A binder for this site on NPC intracellular cholesterol transporter 2 from Centruroides had to cover a largely nonpolar surface while accommodating the polar groups scattered across it. Aliphatic, aromatic and proline residues lay along strands and neighbouring loops, interspersed with side chains and backbone groups that would need either water or a hydrogen-bonding partner.

Target sequence: MGKHINYLLGFFTFIFIFTWINAESPTAIPCRGSSQSARNVTIDVSGCTNTTRCPLIRGSSHIVTVSFIPTKNSSSNVNRRIYGVFHGLPIPYGRSEKICENARDEFNSTCKETKGLIADRKYTYNSVFPVQPFFPSLALNVRYQFTDGKNPIVCVELPVQIVSRH

Starting minibinder, 84 residues: SFKKIREKLEAVKGLSPEEQEKRLKEIKEELKKMEQQNGSNLAIMVKDLLDKVLKASSEEKYNRAMKAALDLVAKYAKEEEAAQ

Predicted complex (target, then binder):
């Protein structure tokens, strides 16, 4: 009789520990005034331990990971644009780049191999985000936007703080 | 230097609309030269904000873009001074 209760308690404890280990991703903020054709959008930045604002160290590079589930098939020409959102204004950062060589579905196939995003599959996209060494100490939102032509797929923002190394 | 850019942007206040446009275009060209000389992403960002000022279709859009440009330039100028 006591062993059956112990199994239930152990099972709930194990689940709770599992969920804590997987809950380190920063909270994604939907872009204001933008539609999306994706669900379960998350954004994670390497070295982010603060759910309010991720520290970005000037003169270093960070790995940014965006996960999402598209609701429609796309072409293979999905573009990524990065913006710094400052005073409510999206300011372009870097060049537009295609995502399909670096976006992998849950079967480890790239968007390029499948000739586009496939609806209802989970994708993970990774990119390197370099921070200029003399960038001012600013608080702003970094926006990642994925589009297929004029069709929006993902628009997500992450609050960041530019900081110095120690 | 961004200290001089800040001073030039602050001096745009109180000028006629025609003088403001002329001065902003001059500052934008100066930022383009800075971008070409050292590849500064910050010069690119300020230049984009000045493009937004020049293209503003309303006073609210003008003021927001100008405030963003001034704030960004002022913060960078402080970093330059601290590094000297």
């Amino acid at each position: 009789m006591g062993k059956h209760i112990n199994y239930l308690l152990g099972f709930f404890t194990f689940i709770f520990i599992f969920t804590w280990i997987n809950a380190e991703s920063p909270t994604a903020i939907p872009c204001r005034g933008s539609s999306q054709s994706a669900r379960n959008v998350t954004i994670d930045v390497s070295g982010c331990t603060n759910t309010t604002r991720c520290p970005l160290i000037r003169g270093s590079s960070h790995i940014v990971t965006v996960s999402f589930i598209p609701t429609k098939n796309s072409s293979s020409n999905v573009n990524r644009r990065i913006y710094g959102v400052f005073h409510g204004l999206p300011i372009p950062y870097g060049r537009s780049e295609k995502i399909c060589e670096n976006a992998r579905d849950e079967f480890n196939s790239t968007c390029k191999e499948t000739k586009g995003l496939i609806a209802d599959r989970k994708y993970t996209y990774n990119s390197v985000f370099p921070v200029q060494p003399f960038f001012p100490s600013l608080a702003l939102n970094v926006r990642y936007q994925f589009t297929d032509g004029k069709n929006p797929i993902v628009c997500v923002e992450l609050p960041v703080q530019i900081v110095s190394r120690h | 230097s961004f200290k001089k850019i800040r001073e030039k942007l602050e001096a745009v206040k109180g000028l006629s609309p025609e003088e403001q446009e002329k001065r902003l275009k001059e500052i934008k060209e100066e930022l383009k030269k800075m971008e070409q000389q050292n590849g500064s992403n910050l010069a690119i960002m300020v230049k984009d904000l000045l493009d937004k000022v020049l293209k503003a279709s309303s006073e609210e859009k003008y003021n927001r873009a100008m405030k963003a440009a001034l704030d960004l330039v002022a913060k960078y100028a402080k970093e330059e001074e601290a590094a000297q």

The binder faced the site with helices 3 and 4. Each candidate was made from, and compared with, the best design so far, called the working design. All structures were computational predictions, and all outcomes were calculated from their interfaces rather than measured.

## Candidate 1: A68G/A74G

A68G/A74G was predicted to be harmful. In helix 4, binder Ala68 had rested against target His87, whereas Gly68 only grazed target Phe86 and His87. Position 74 made no lasting contact in either form. Lost methyl packing and glycine's poor helix propensity were both plausible causes, and the starting design was retained.

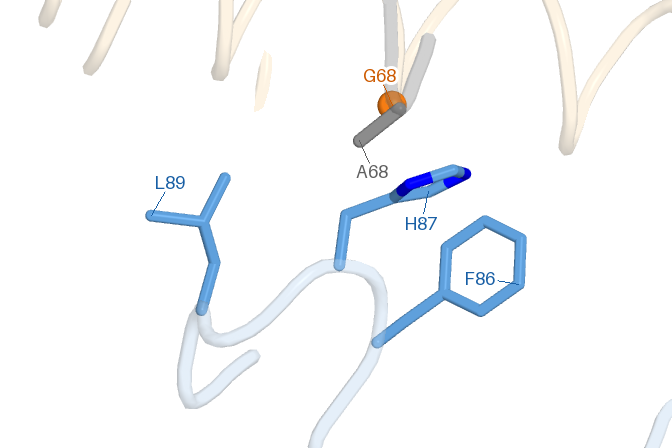
A68G is shown with the old side chain in gray, the new residue in orange, and target Phe86, His87 and Leu89 in blue. Only one of the repeated predictions is pictured each time, with dashes for its possible hydrogen bonds; the text counts only contacts that most of the models share.

## Candidate 2: V53A/Y76F

With V53A/Y76F, the modelled interaction became much stronger. Binder Tyr76 in helix 4 had touched target Phe134 and Pro136, while Phe76 kept only Pro136. Position 53 in helix 3 had no stable target contact before or after. Elsewhere, binder Leu42 shifted from target Pro136 to Phe135, and binder Leu49 reached target Leu89.

Removing the hydroxyl or trimming the valine may have let the nonpolar surfaces settle together better, but neither mutation was tested alone. This candidate became the working design.

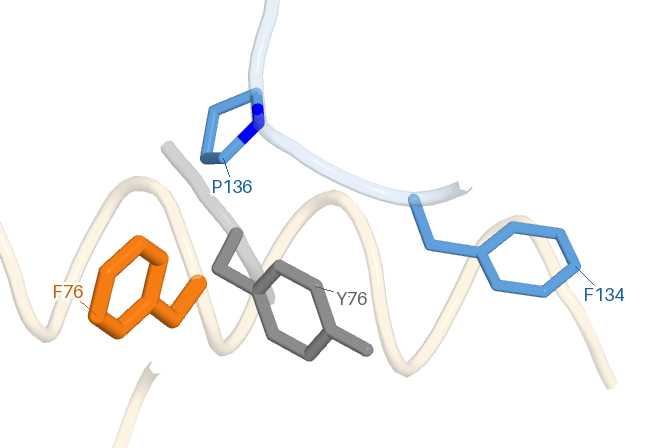
Y76F is shown beside target Phe134 and Pro136.

## Candidate 3: K75A

The predicted effect of K75A was positive. Binder Lys75 in helix 4 had lain against target Pro136 and Leu138, and alanine retained only Pro136. Since a contact was lost, the benefit may have come from removing a flexible, charged side chain from a nonpolar patch. K75A was carried forward.

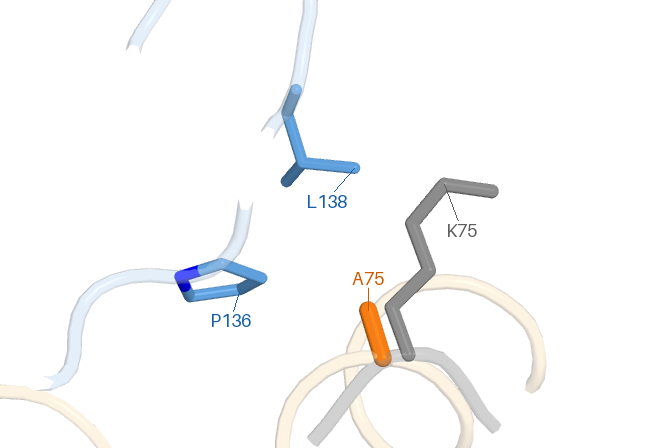
K75A is shown with target Pro136 and Leu138.

## Candidate 4: A11G/A68G

A11G/A68G weakened the modelled interaction and was not kept. Position 11 in helix 1 had no persistent target contact with either residue. Binder Gly68 again traded alanine's packing against target His87 for marginal contact with Phe86 and His87, although binder Asp48 gained contact with target Ile91. The recurrence cast suspicion on A68G without excluding an effect on helix 1.

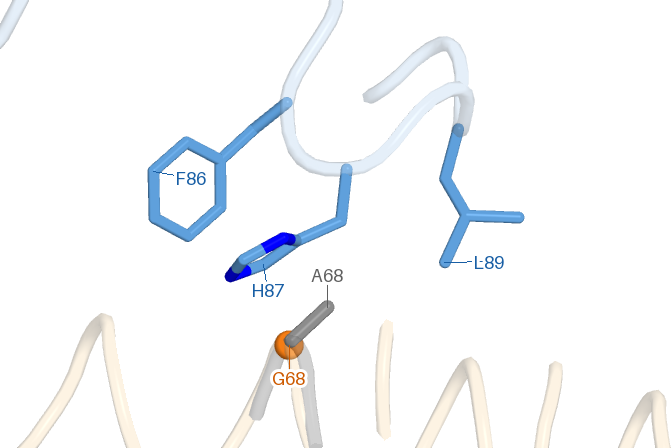
A68G is shown near target Phe86, His87 and Leu89.

## Candidate 5: A68G

A68G alone was predicted to be harmful. As before, binder Gly68 only brushed target Phe86 and His87, and a new contact between binder Asp48 and target Ile91 did not compensate. The isolated mutation suggested that the alanine methyl mattered, by filling space against the histidine, steadying helix 4, or both. Ala68 stayed.

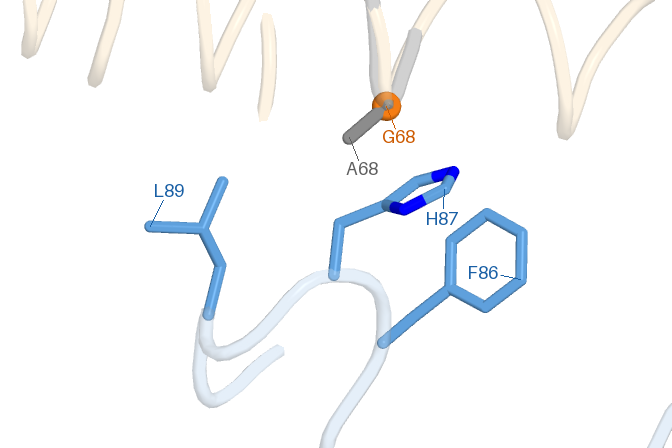
The single mutation A68G is shown with target Phe86, His87 and Leu89.

## Candidate 6: M45F/K47M

M45F/K47M, both in helix 3, was predicted to be helpful. Binder Phe45 preserved methionine's contacts with target Ile91 and Phe135 and added Tyr93, while position 47 engaged the target in neither form. Binder Asp48 also gained packing against target Ile91, as did binder Lys52 against target Leu89 and Pro90.

A broad aromatic ring plausibly suited this cluster of aliphatic and aromatic side chains, though a contribution from Met47 could not be excluded. Both mutations entered the working design.

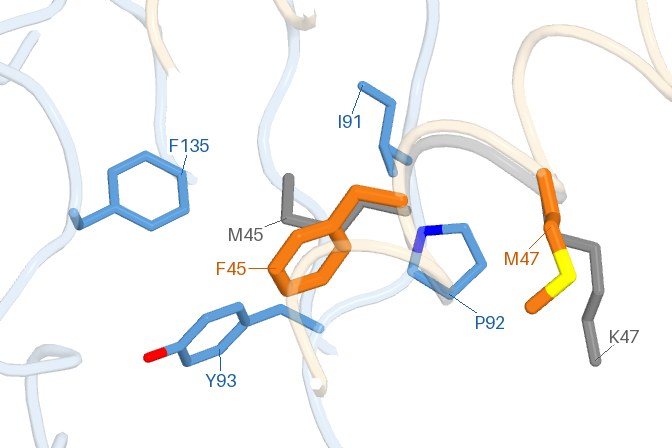
M45F/K47M is shown with target Ile91, Pro92, Tyr93 and Phe135.

## Candidate 7: K67R/A68S

K67R/A68S had a strongly negative predicted effect and was discarded. In helix 4, binder Lys67 had leaned on target His87, but arginine found no steady partner. Binder Ser68 kept target His87 and lost Phe86, which Ala68 now touched in the working design. Binder Lys52 also lost its packing against target Leu89 and Pro90, while binder Leu72 picked up target Phe86. A hydroxyl may have been unwelcome beside the phenyl ring, but the arginine could equally have been responsible.

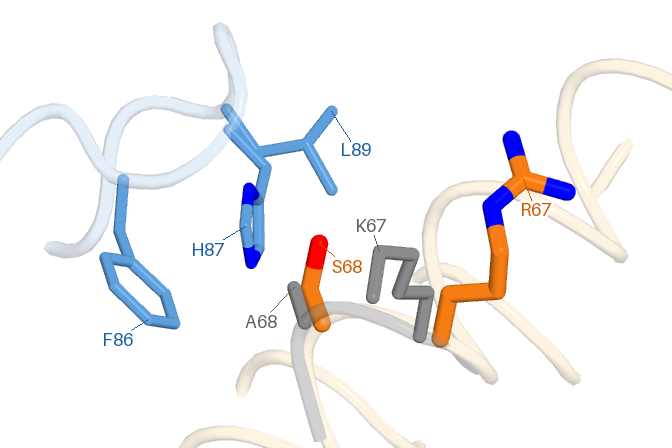
K67R/A68S is shown beside target Phe86, His87 and Leu89.

## Candidate 8: F76L

F76L was predicted to be harmless, leaving the interaction essentially unchanged. Binder Leu76 in helix 4 sat against target Pro136 as phenylalanine had, and binder Leu42 added a contact with target Phe134. Covering the proline apparently did not require an aromatic ring. With no clear gain, the working design kept Phe76.

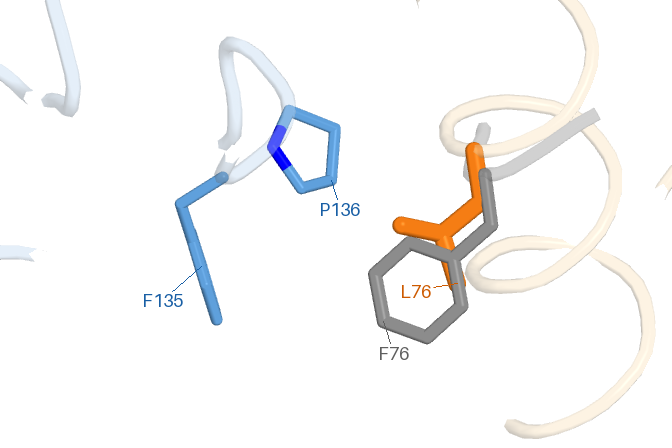
F76L is shown with target Phe135 and Pro136.

## Candidate 9: L49T

The modelled interaction became much weaker with L49T. Binder Leu49 in helix 3 had spanned target Leu89 and Ile91, whereas threonine reached only Ile91. Binder Asp48, Lys52 and Arg64 also lost their packing against target Ile91, Pro90 and Leu89, respectively, although binder Leu72 gained target Phe86. The shorter, partly polar side chain probably loosened the fit along this whole strand. Leu49 was retained.

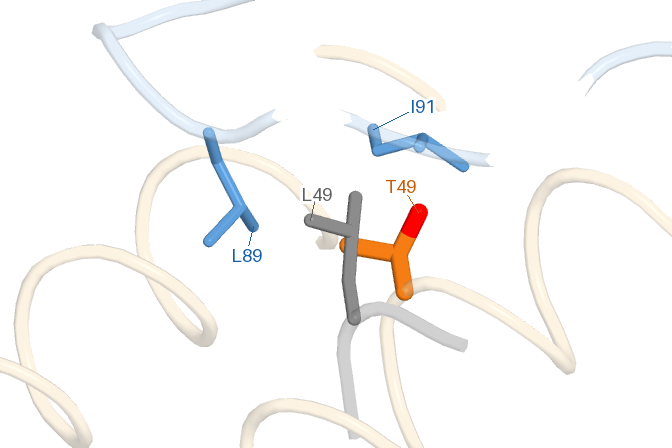
L49T is shown with target Leu89 and Ile91.

## Candidate 10: K52W/A68I

K52W/A68I was predicted to be very harmful and was rejected. Binder Lys52 in helix 3 had lain along target Leu89 and Pro90 and hydrogen-bonded to the Pro90 backbone, while binder Ala68 in helix 4 had met target Phe86 and His87. The candidate could not be placed reliably on the target, so its contacts were unknown. Loss of the lysine's hydrogen bond or crowding by either bulky replacement could have contributed.

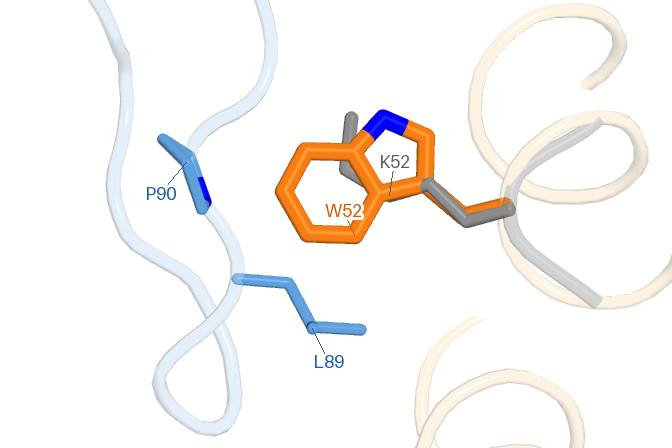
K52W is overlaid on the earlier design's pose, with target Leu89 and Pro90.

## Candidate 11: L42V/D71F

The predicted effect of L42V/D71F was sharply negative, and the working design stood. Binder Leu42 in helix 3 had contacted target Phe135, and binder Asp71 in helix 4 had touched target Phe86 and hydrogen-bonded to His87. No trustworthy binding arrangement emerged for the candidate. A phenylalanine side chain could not supply that hydrogen bond, and valine had less reach than leucine, but their shares of the loss remained unresolved.

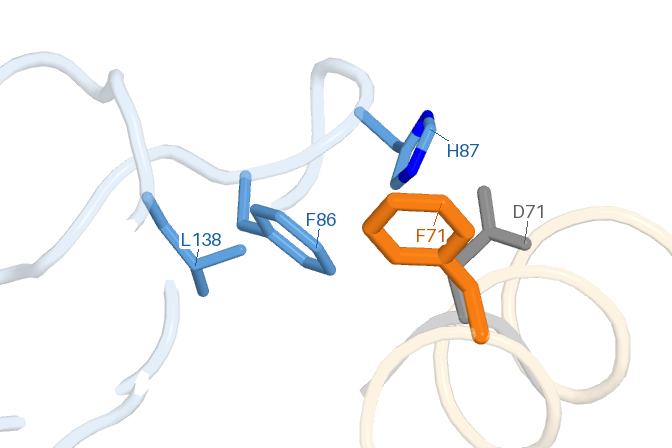
D71F is shown with target Phe86, His87 and Leu138.

## Candidate 12: L49E

L49E greatly weakened the modelled interaction and was not adopted. Binder Leu49 had covered target Leu89 and Ile91, but with glutamate the binder's placement became uncertain. Burying a carboxylate against these hydrocarbon side chains would probably be costly. Together with L49T, the result pointed to a need for nonpolar bulk at this helix 3 position.

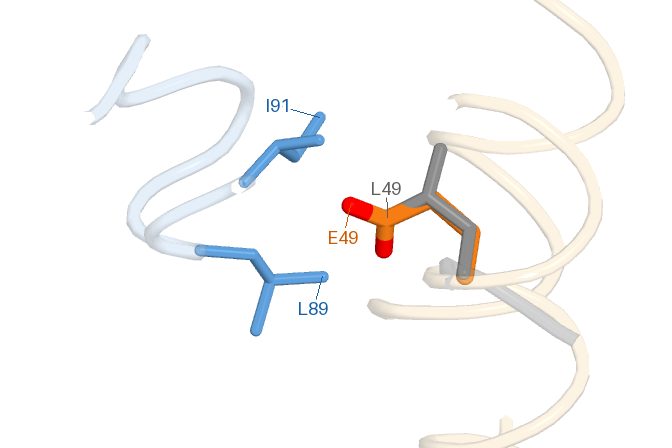
L49E is superimposed on the earlier design's pose, with target Leu89 and Ile91.

## Candidate 13: L42E/D48T

L42E/D48T, both in helix 3, had a negative predicted effect. Binder Glu42 gave up leucine's contact with target Phe135 and only skimmed Phe134. Binder Thr48 lost aspartate's contact with target Ile91 and scarcely reached Pro92. Packing also disappeared between binder Lys52 and target Pro90, and between binder Ala68 and target Phe86, while binder Ala75 gained target Leu138. A charge beside the target's phenylalanines and a β-branched residue in the helix were both possible liabilities. Neither mutation was kept.

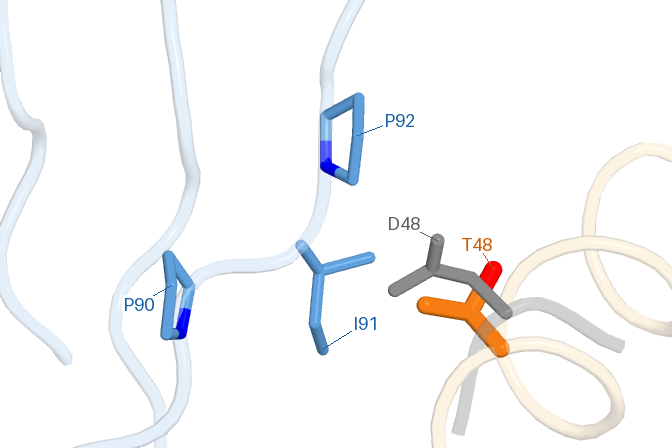
D48T is shown alongside target Pro90, Ile91 and Pro92.

## Candidate 14: F45H

F45H was predicted to be harmful. Binder His45 in helix 3 still touched target Ile91 and Tyr93 and formed a hydrogen bond to Gln132, but it lost Phe135. Binder Ala68 also lost target Phe86. The new polar bond apparently did not repay the nonpolar packing that the larger phenyl ring had supported, and Phe45 remained.

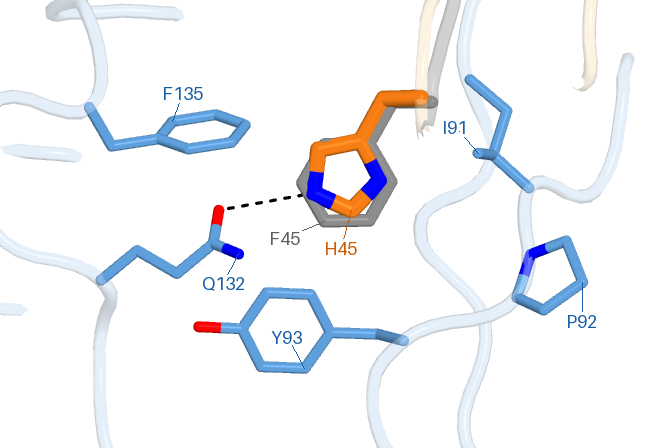
F45H is shown among target Ile91, Pro92, Tyr93, Gln132 and Phe135.

## Candidate 15: L72I/E79D

With L72I/E79D, both in helix 4, the modelled interaction became far weaker. Binder Glu79 had formed a salt bridge with target Arg58 and rested on Pro136. The shorter Asp79 lost the bridge and only grazed target Phe135 and Pro136. Binder Ile72 met target Phe86 and Leu138 more fully than leucine had, and binder Phe76 gained target Phe134.

However, binder Leu42 lost target Phe135, and binder Lys52 lost both its packing and its hydrogen bond to target Pro90. These conservative mutations seemed jointly to have shifted the fit of both helices, and they were dropped.

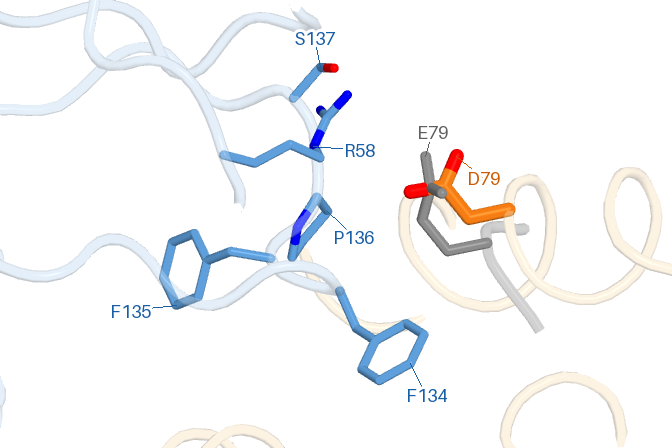
E79D is shown with target Arg58 and the loop from Phe134 to Ser137.

## The final design and what the predictions favored

Candidate 6 was the best overall, carrying M45F/K47M/V53A/K75A/Y76F. Its interface was predicted with confidence, and its modelled interaction was much stronger than that of the starting design.

Final sequence: SFKKIREKLEAVKGLSPEEQEKRLKEIKEELKKMEQQNGSNLAIFVMDLLDKALKASSEEKYNRAMKAALDLVAAFAKEEEAAQ

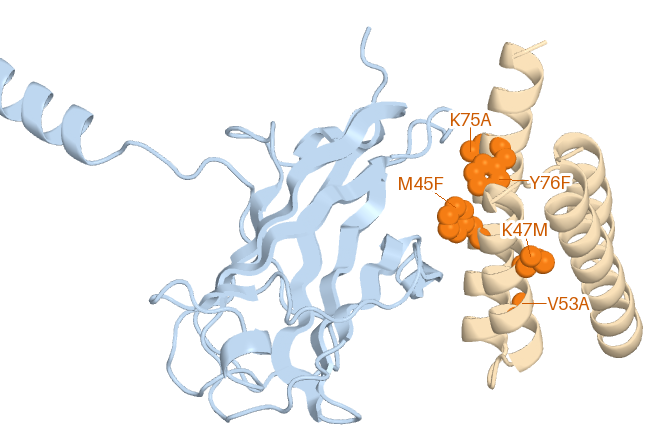
The final complex is shown with the target in pale blue, the binder in pale orange, and side chains that differ from the start as orange spheres.

On binder helix 3, the predictions favored substantial nonpolar side chains: phenylalanine at 45 against target Ile91, Tyr93 and Phe135, and leucine at 49 across target Leu89 and Ile91. On helix 4, they favored alanine at 68 beside target Phe86 and His87, with alanine at 75 and either phenylalanine or leucine at 76 over target Pro136.

Paired mutations gave less direct support for keeping binder Leu42 against target Phe135 and binder Lys67 against target His87. The same held for the polar links from binder Lys52 to the target Pro90 backbone, binder Asp71 to target His87, and binder Glu79 to target Arg58.

The predictions argued against polar or charged residues in the binder's nonpolar centre at 45 and 49, against glycine at 68 and, less certainly, against anything larger than alanine there. Overall, they favored close nonpolar packing bordered by polar side chains long enough to reach their partners.